# Sequence variants of an antibody Fv against a four helix bundle protein

A glutamate in the loop between two helices is the most distinctive feature of this site: an acidic side chain beside a leucine, a phenylalanine and a proline. The target is a four helix bundle protein from Cyanophyceae, and the sequence shown may be one domain of it. Everything reported here, structures and changes in binding alike, is predicted rather than measured.

Target sequence: MIRSGTSIGANVEESQAAQSTADFVHKLEIALKEARETRYWLRLLIAVELFPESRLRPLLTESEELIKIIASIVVKTKRNRANNKL

Starting antibody, heavy and light variable domains: VH: QVHLVQSGSELKKPGASVKVSCKASGYSITKTPQKWVRQAPGQGLEWMGWILLENGAQAYAQGFTGRFVFSLDTSVDTAFLEISSLKTEDTGIYYCATRVILDYDPEAYESKYPMVWGRGTLVTVSS VL: QSVLTQPPSASGTPGQSVNISCSGSSSILRDLDVYWYQQLPGTAPKLLIYRDNKRSSGVPDRFSGSKSDTSASLAISGLRSEDEADYYCATPNLSQMTHLFGGGTKLTVL

In silico complex, binder last:
């Protein structure tokens, strides 16, 4: 879980240094996968009541917002690539 | 009107196996962990562990990691506890429990949802 | 293994107040939620308190929970004969990914 959260940030930063649009999208898709994995673990810890939900709930909310943001960027970037090929 | 209906008492000999059932009525067992608790005669409560359908996650407390197996049959909303190679010290009452989420509130804490218990299954192991 | 220690028994008279203690390490009680369960004679357990001090649905406000770094307490005010039961504290046990019960306290209402 902690590694997955750190990996999200690293992949978003690396995508900004990407040399092509295809590489940019790839790095964001890695970040998206990591964000979804983090959400899975946070949901599990909450459901089985192993760690105080008051500490986990803000992190879950953040992971859900990151998923929405990254997914939106990936979809829009892929559409822009498709349109430019026309 | 959510109920956990457990199977009837069992009388077994050492070395046999037993499968205790816990049927959910009015609730899907796919949404929350199905939890198991043992109580030996005249003793306190022991958490045995839990099983959650999502991704097949499960955990067993120390002392329950070998001969004790949790499973689910979602087609009949039933959780099972199977105990193999029964020993006399396995004698006790076995409870199932779960949290019930009927009206999901994204702002509510998971632990706010009520907990429902089965009435227990007495398993007696004697030679 | 984490250990939660409760007195084996407690008593009070109708109308009085009683406290049931639950002692544990500060690494557990400071950082993890405490739960309290009631078990009436011959019945399944019932959750009374979650998140240290929150009452489960339908639990009267004469039941209350509190916690310090090394101890948790269940307080029962206005004791009634129907409160005669066994009471268990519990916490998560992170090493086993399960919960752990205290030894239980038998409450007698005289």
């Amino acid at each position: 879980m902690i590694r997955s959260g750190t990996s999200i940030g690293a992949n978003v930063e690396e995508s900004q240094a990407a040399q092509s649009t295809a590489d940019f999208v790839h790095k964001l898709e890695i970040a998206l996968k990591e964000a979804r994995e983090t959400r899975y673990w946070l949901r599990l810890l909450i459901a089985v009541e192993l760690f105080p939900e008051s500490r986990l709930r803000p992190l879950l909310t953040e992971s859900e917002e990151l998923i929405k943001i990254i997914a939106s960027i990936v979809v829009k970037t892929k559409r822009n690539r498709a349109n430019n090929k026309l | 009107q959510v109920h956990l209906v457990q199977s009837g008492s069992e009388l077994k000999k050492p070395g046999a196996s037993v499968k205790v059932s816990c049927k959910a009525s009015g609730y899907s067992i796919t949404k929350t962990p199905q939890k198991w608790v043992r109580q030996a005669p005249g003793q306190g409560l022991e958490w045995m562990g839990w099983i959650l359908l999502e991704n097949g996650a499960q955990a067993y407390a120390q002392g329950f990691t070998g001969r004790f197996v949790f499973s689910l049959d979602t087609s009949v909303d039933t959780a099972f506890l199977e105990i193999s190679s029964l020993k006399t010290e396995d004698t006790g009452i076995y409870y199932c429990a779960t949290r019930v989420i009927l009206d999901y509130d994204p702002e509510a804490y998971e632990s706010k949802y009520p907990m429902v218990w089965g009435r227990g299954t007495l398993v007696t192991v004697s030679s | 293994q984490s250990v939660l220690t409760q007195p084996p028994s407690a008593s009070g008279t109708p109308g009085q107040s009683v406290n049931i203690s639950c002692s544990g390490s500060s690494s557990i009680l400071r950082d993890l939620d405490v739960y309290w369960y009631q078990q009436l004679p011959g019945t399944a357990p019932k959750l009374l308190i979650y998140r240290d001090n929150k009452r489960s649905s339908g639990v009267p406000d004469r039941f209350s929970g509190s916690k310090s770094d090394t101890s948790a307490s269940l307080a029962i005010s206005g004791l009634r004969s129907e409160d005669e039961a066994d009471y268990y504290c519990a916490t998560p046990n992170l090493s086993q990914m399960t919960h752990l019960f205290g030894g239980g306290t038998k409450l007698t209402v005289l």

Numbering is sequential along each chain. The glutamate is target E49. In the starting model, heavy K35 and R99 form salt bridges with it, and light Y35 hydrogen-bonds to it. Light P92, L94 and M97 cover target L50, light L32 meets F51, and light D33 meets P52. Heavy P33 and W50 lie on the helix end at A47 and V48, heavy N55 reaches Y40, and heavy Y109 rests on E53 and S54. Light D31 pairs with R55. Each variant below is compared with the parent, the best design so far.

## 1. Heavy P33→E, Y104→D, Y109→R; light D31→E

It seems that heavy P33→E, Y104→D and Y109→R with light D31→E, placed in the parent, are strongly unfavorable to predicted binding. The parent is retained. Its P33 sits on target A47 and V48, Y109 on E53 and S54, and light D31 pairs with R55; Y104 has no lasting contact. The variant has no reliable modelled pose, so its new contacts cannot be read. One plausible factor is the charged E33 facing apolar A47 and V48.

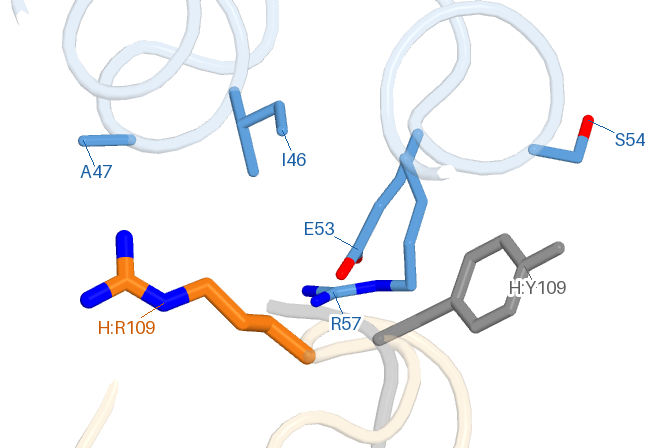
Close-up of heavy Y109→R, with the old side chain gray, the new one orange, and target I46, A47, E53, S54 and R57 blue. Dashes in these pictures mark polar contacts in a single prediction; a bond that most other predictions lack is treated as absent in the text.

## 2. Heavy Y104→F; light R30→G, T98→S

The likely effect of heavy Y104→F with light R30→G and T98→S is that predicted binding gets much weaker. The parent stands. These residues do little in its model: Y104 makes no steady contact, light R30 only grazes target R55, and light T98 touches the edge of L50. The variant's pose is too uncertain to interpret, and the parent's contacts do not explain so large a loss.

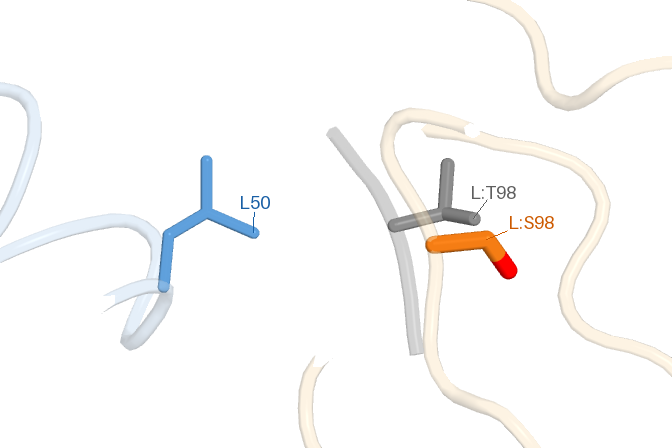
Close-up of light T98→S near target L50, with the variant laid onto the earlier design's pose.

## 3. Heavy Y109→D; light D33→S, T98→W

In short, the variant with heavy Y109→D and light D33→S and T98→W is predicted to bind the target far worse. The parent is kept. There, Y109 lies on target E53 and S54, light D33 on P52, and light T98 at the margin of L50. No dependable pose emerges for the variant. Aspartate lacks tyrosine's ring and brings a negative charge towards E53, which may contribute.

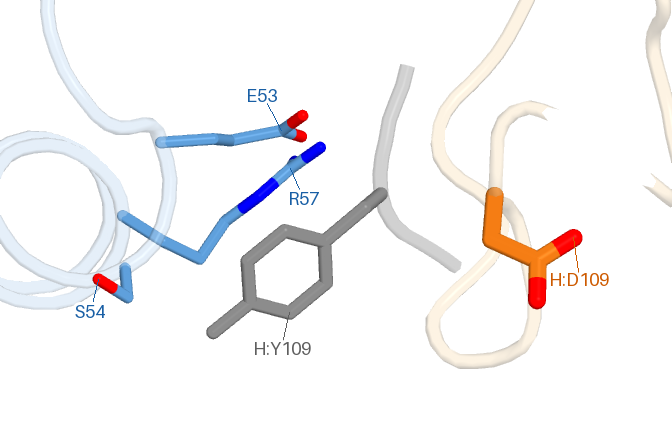
Close-up of heavy Y109→D near target E53, S54 and R57, with the variant laid onto the earlier design's pose.

## 4. Heavy N55→Y, A108→K, E110→Q; light L94→R

Of the two, the parent and the variant with heavy N55→Y, A108→K and E110→Q and light L94→R, the predicted better binder is the variant, which becomes the new parent. N55 met only target Y40; Y55 also covers R43 and L44, and its backbone hydrogen-bonds to Y40. Light R94 trades packing on L50 for a side-chain hydrogen bond to L50's backbone and contact with F51. K108 loses A108's backbone hydrogen bond to R57, and Q110 retains only a light touch on E53. The larger Y55 may help by covering more surface, though the four substitutions are not separated.

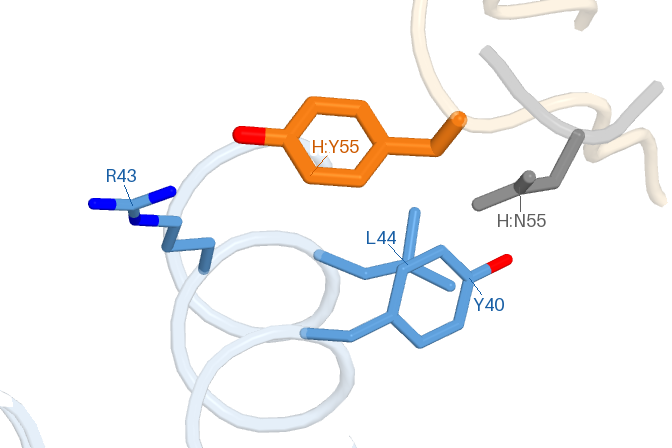
Close-up of heavy N55→Y against target Y40, R43 and L44.

## 5. Heavy S111→R; light R94→D, T98→F

Consider heavy S111→R with light R94→D and T98→F. Relative to the parent, the predicted affinity for the target is greatly lowered, and the parent remains. S111 and light T98 sit at the fringes of target E53 and L50, whereas light R94 bonds to L50's backbone and covers F51. The variant cannot be placed with confidence. Aspartate is shorter and oppositely charged, so it is probably a poor stand-in for R94.

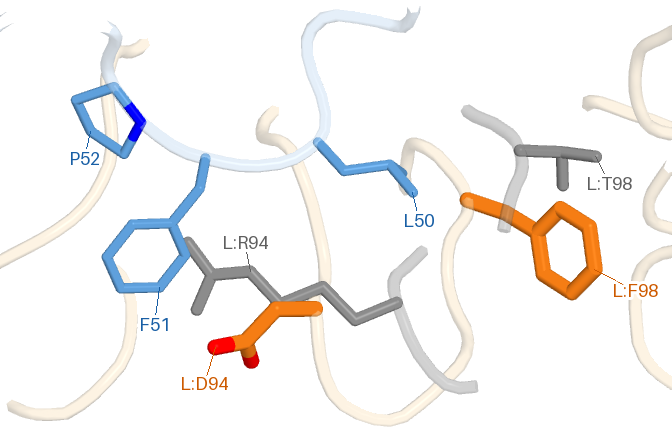
Close-up of light R94→D and T98→F near target L50, F51 and P52.

## 6. Heavy K35→M, Y55→K; light R30→H

The change to heavy K35→M and Y55→K with light R30→H is predicted to hurt binding, and the parent is unchanged. M35 loses the salt bridge to target E49, and K55 keeps Y40 but gives up R43 and L44. Light residue 30 touches nothing steadily before or after. Heavy E54 gains a salt bridge with R43, apparently without making up the difference. Methionine has no charge to offer E49, a likely part of the loss.

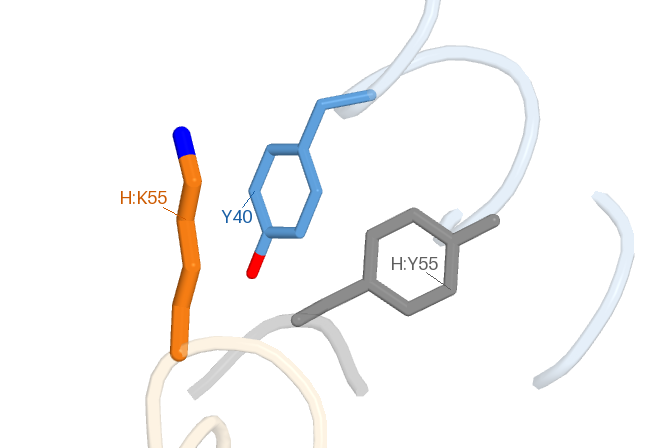
Close-up of heavy Y55→K beside target Y40, with the old binder laid onto the new pose.

## 7. Heavy Y55→N, Y109→F, S111→G; light R94→L

It seems that heavy Y55→N, Y109→F and S111→G with light R94→L, placed in the parent, are unfavorable to predicted binding. The parent carries on. N55 falls back to target Y40 alone, F109 moves from R57 and P58 to I46 and E49, and light L94 exchanges F51 for L50. G111 still just reaches E53. The whole pose shifts, and light R51 loses a salt bridge with E53. The smaller N55 covers less of the helix, which may matter here.

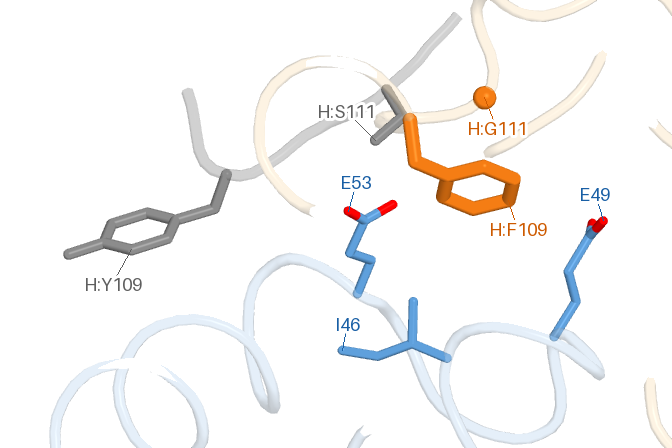
Close-up of heavy Y109→F and S111→G near target I46, E49 and E53, with the old binder laid onto the new pose.

## 8. Heavy R99→H, Q110→R; light P92→W, R94→V

The likely effect of heavy R99→H and Q110→R with light P92→W and R94→V is that predicted binding gets much weaker. The parent is not replaced. Its R99 pairs with target E49, light P92 covers L50, light R94 holds L50's backbone and F51, and Q110 skims E53. The variant yields no trustworthy pose. Histidine is often uncharged near neutral pH, so it may be a less dependable partner for E49.

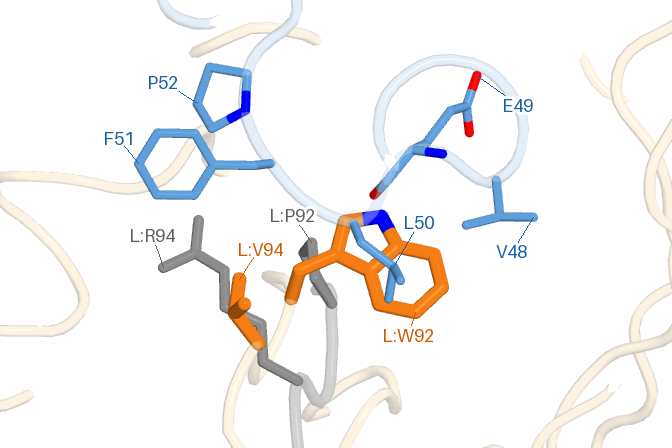
Close-up of light P92→W and R94→V near target V48, E49, L50, F51 and P52.

## 9. Heavy K35→H, Y55→W, Y109→H

In short, the variant with heavy K35→H, Y55→W and Y109→H is predicted to bind the target worse, so the parent holds. W55 reproduces Y55's contacts with target Y40, R43 and L44. H35, however, loses the salt bridge to E49, and H109 lets go of R57 and P58. Light H99 switches its hydrogen bond from E49's backbone to V48's. The loss of lysine's charge opposite E49 is a plausible contributor.

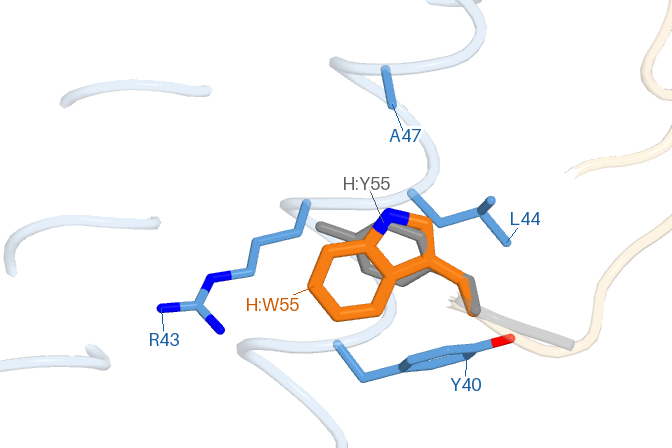
Close-up of heavy Y55→W against target Y40, R43, L44 and A47.

## 10. Heavy P33→E, Y109→H; light D31→N, D33→R

Of the two, the parent and the variant with heavy P33→E and Y109→H and light D31→N and D33→R, the predicted better binder is the parent. E33 still meets target V48, H109 keeps R57 but not P58, and light R33 still lies on P52. Light N31 merely brushes R55 where D31 formed a salt bridge, and the unchanged heavy K35 also loses its bridge to E49. Neutral asparagine cannot replace aspartate's charge, which may account for some of the deficit.

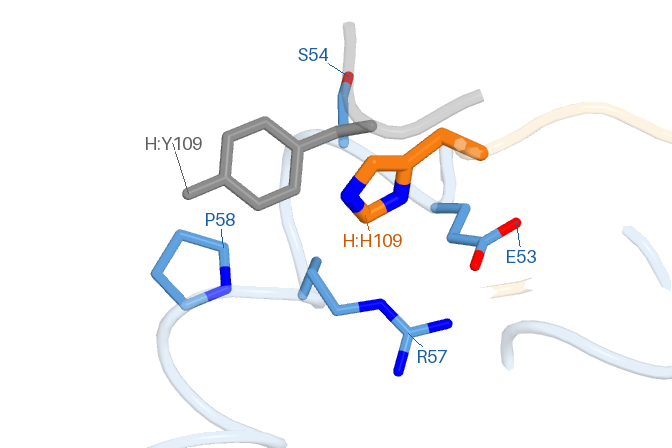
Close-up of heavy Y109→H near target E53, S54, R57 and P58.

## 11. Heavy Y55→L; light K54→N, M97→R

Consider heavy Y55→L with light K54→N and M97→R. Relative to the parent, the predicted affinity for the target is raised, and this variant becomes the parent. L55 keeps the backbone hydrogen bond to target Y40 and the packing on Y40, R43 and L44. Light R97 stays on L50, as M97 did, and light residue 54 touches nothing steadily in either model. Nearby, heavy E54 gains a salt bridge with R43, and Y109 returns to E53. Apolar leucine suits L44, but the gain cannot be assigned to one substitution.

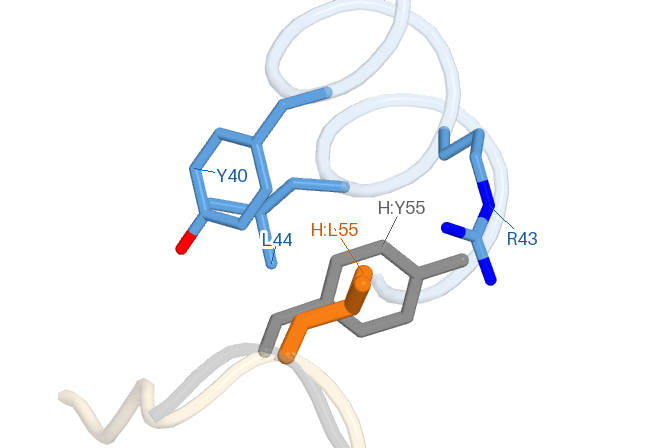
Close-up of heavy Y55→L against target Y40, R43 and L44.

## 12. Heavy P33→L, L52→V, S111→G; light R97→Q

The change to heavy P33→L, L52→V and S111→G with light R97→Q is predicted to hurt binding badly. The parent persists. L33 keeps target V48 but loses A47, V52 makes only marginal contact, and G111 loses the backbone hydrogen bond to E53. Light Q97 just reaches L50. The pose shifts, and Y109 leaves E53 and S54. Glutamine is shorter than arginine, which may explain the thinner cover over L50.

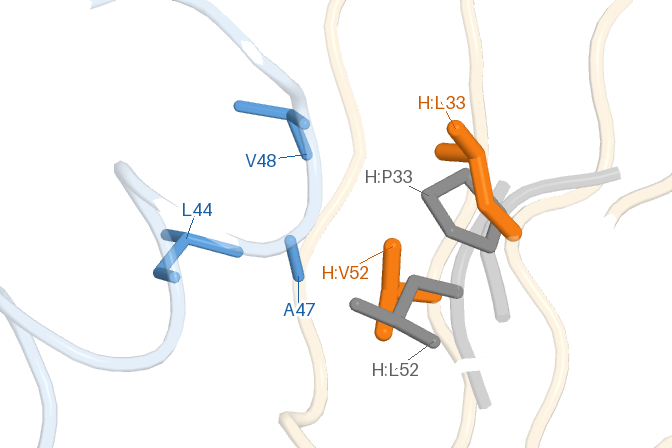
Close-up of heavy P33→L and L52→V near target L44, A47 and V48.

## 13. Heavy S28→N, D103→G, E107→S

It seems that heavy S28→N, D103→G and E107→S, placed in the parent, are inconsequential for predicted binding. The parent is left as it was. None of the three positions has a steady target contact before or after. Elsewhere, Y109 exchanges target E53 for P58, while S111 gains a hydrogen bond to E53. Distance from the target probably explains the tolerance.

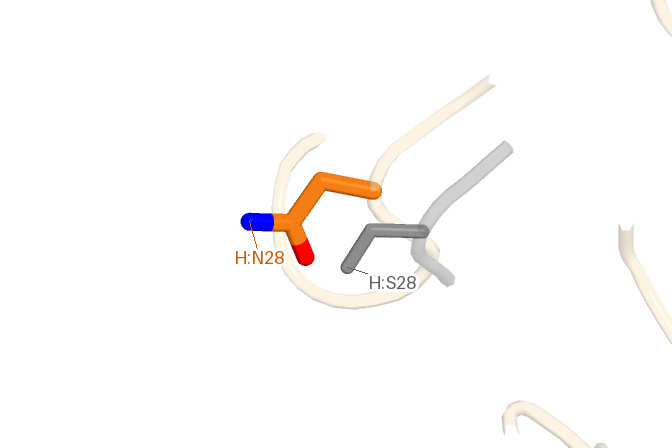
Close-up of heavy S28→N, with no target residue close enough to be drawn.

## 14. Heavy P33→T, L55→I, A57→V, S111→G

The likely effect of heavy P33→T, L55→I, A57→V and S111→G is that predicted binding gets much weaker. The parent stays in place. Its P33 covers target A47 and V48, L55 spans Y40, R43 and L44, A57 sits on L44, and S111's backbone bonds to E53. No credible pose is available for the variant. Valine is bulkier than alanine and may crowd L44, but four substitutions share the result.

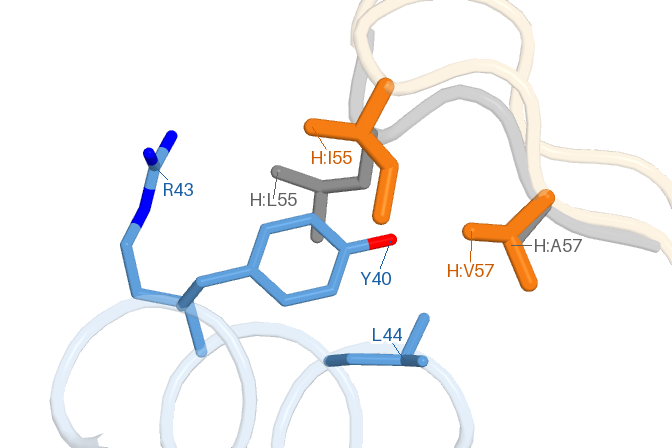
Close-up of heavy L55→I and A57→V near target Y40, R43 and L44, with the variant laid onto the earlier design's pose.

## 15. Heavy W50→F, R99→K; light T98→D

In short, the variant with heavy W50→F and R99→K and light T98→D is predicted to bind the target far worse, leaving the parent in force. F50 keeps target V48 but loses L44, perhaps because its ring system is smaller than tryptophan's. K99 has arginine's charge yet no steady contact with E49. Light D98 still only skirts L50, while the unchanged light R97 and H99 lose L50 and E49's backbone.

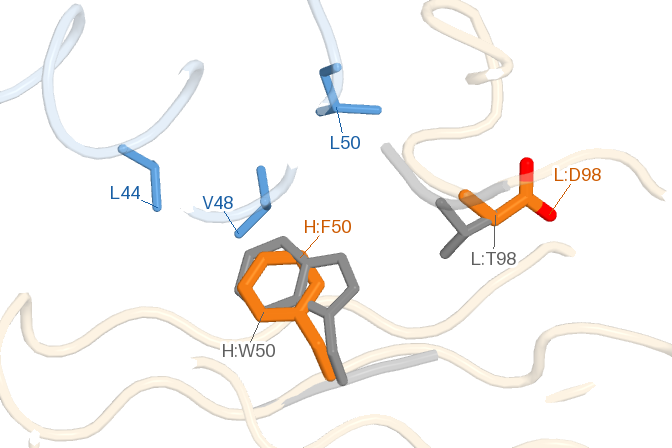
Close-up of heavy W50→F and light T98→D near target L44, V48 and L50.

## 16. Heavy L52→Y, R99→L; light Y35→V, R94→N

Of the two, the parent and the variant with heavy L52→Y and R99→L and light Y35→V and R94→N, the predicted better binder is the parent, by a wide margin. In it, R99 and light Y35 both engage target E49, light R94 holds L50's backbone and F51, and L52 lies at the edge of L44 and A47. The variant's pose is not reliable. Leucine and valine offer E49 neither charge nor hydrogen bond, a likely reason for part of the loss.

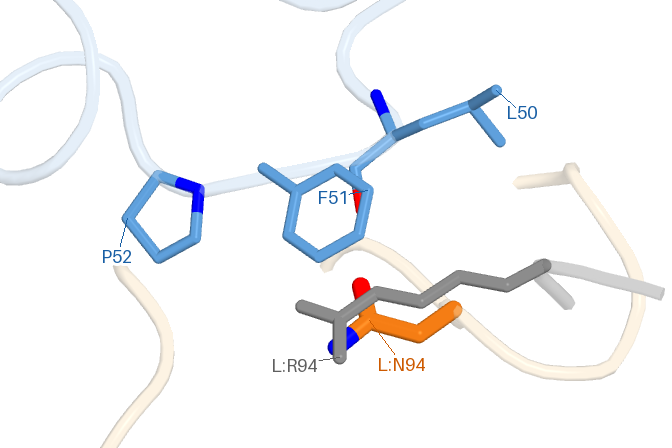
Close-up of light R94→N near target L50, F51 and P52.

## 17. Heavy Y109→W; light D31→K, D33→L, P92→G

Consider heavy Y109→W with light D31→K, D33→L and P92→G. Relative to the parent, the predicted affinity for the target is lowered, so the parent is kept. W109 gives up target E53 but keeps S54 and R57 and adds P58 and T61. Light L33 still covers P52, while G92 scarcely meets L50. Light K31 loses the salt bridge to R55; two positive charges would repel, which may outweigh what W109 gains.

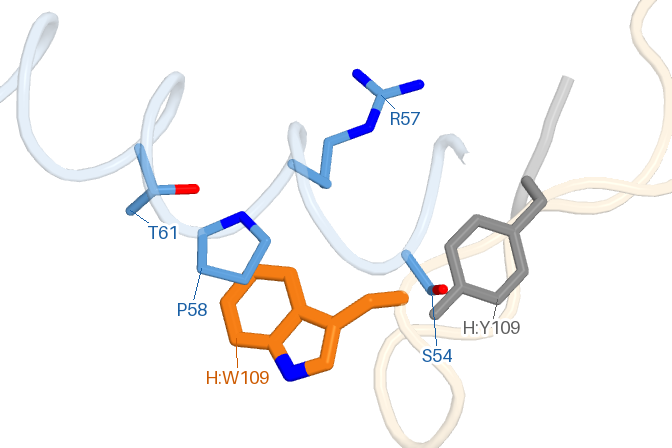
Close-up of heavy Y109→W near target S54, R57, P58 and T61, with the old binder laid onto the new pose.

## The final design

The best design overall is the variant of section 11. It differs from the start by heavy N55→L, A108→K and E110→Q and light K54→N, L94→R and M97→R. It is predicted to bind much more strongly than the start, and its modelled interface is moderately confident.

Final antibody, heavy and light variable domains: VH: QVHLVQSGSELKKPGASVKVSCKASGYSITKTPQKWVRQAPGQGLEWMGWILLELGAQAYAQGFTGRFVFSLDTSVDTAFLEISSLKTEDTGIYYCATRVILDYDPEKYQSKYPMVWGRGTLVTVSS VL: QSVLTQPPSASGTPGQSVNISCSGSSSILRDLDVYWYQQLPGTAPKLLIYRDNNRSSGVPDRFSGSKSDTSASLAISGLRSEDEADYYCATPNRSQRTHLFGGGTKLTVL

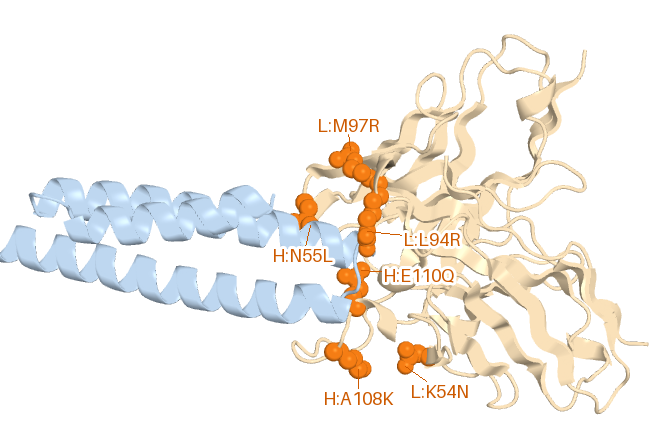
The whole final complex, with the target pale blue, the binder pale orange, and side chains that differ from the start as orange spheres.

## What this target wants from a binder

The predictions favor basic side chains opposite target E49. Heavy K35 and R99 fill that role, with light Y35 adding a hydrogen bond. Every variant that replaces any of them is predicted to be worse, and even R99→K accompanies a large loss.

Along the helix, heavy 55 favors a side chain that spans Y40, R43 and L44. Tyrosine and then leucine appear in the improved designs; asparagine and lysine cover less and do worse. Contact is not sufficient, since tryptophan keeps it in a weaker variant, and isoleucine appears in a much weaker one. Heavy P33, W50 and A57 are best left alone over A47, V48 and L44.

At the L50 and F51 loop, arginine is the favored residue at light 94, where aspartate, leucine, valine and asparagine all accompany losses. Arginine at light 97 and proline at light 92 also appear worth keeping. Light D31 suits R55 by charge, and neutral or basic replacements there are best avoided. Heavy Y109 has no successful replacement among those tried.

Most substitutions were tested in company, so these preferences are tentative for any single position. Heavy 28, 103 and 107, far from the target, look free to vary. Lack of contact is no guarantee of tolerance, however: changes at light T98, which barely meets L50, appear only in much weaker variants, for reasons the models do not show.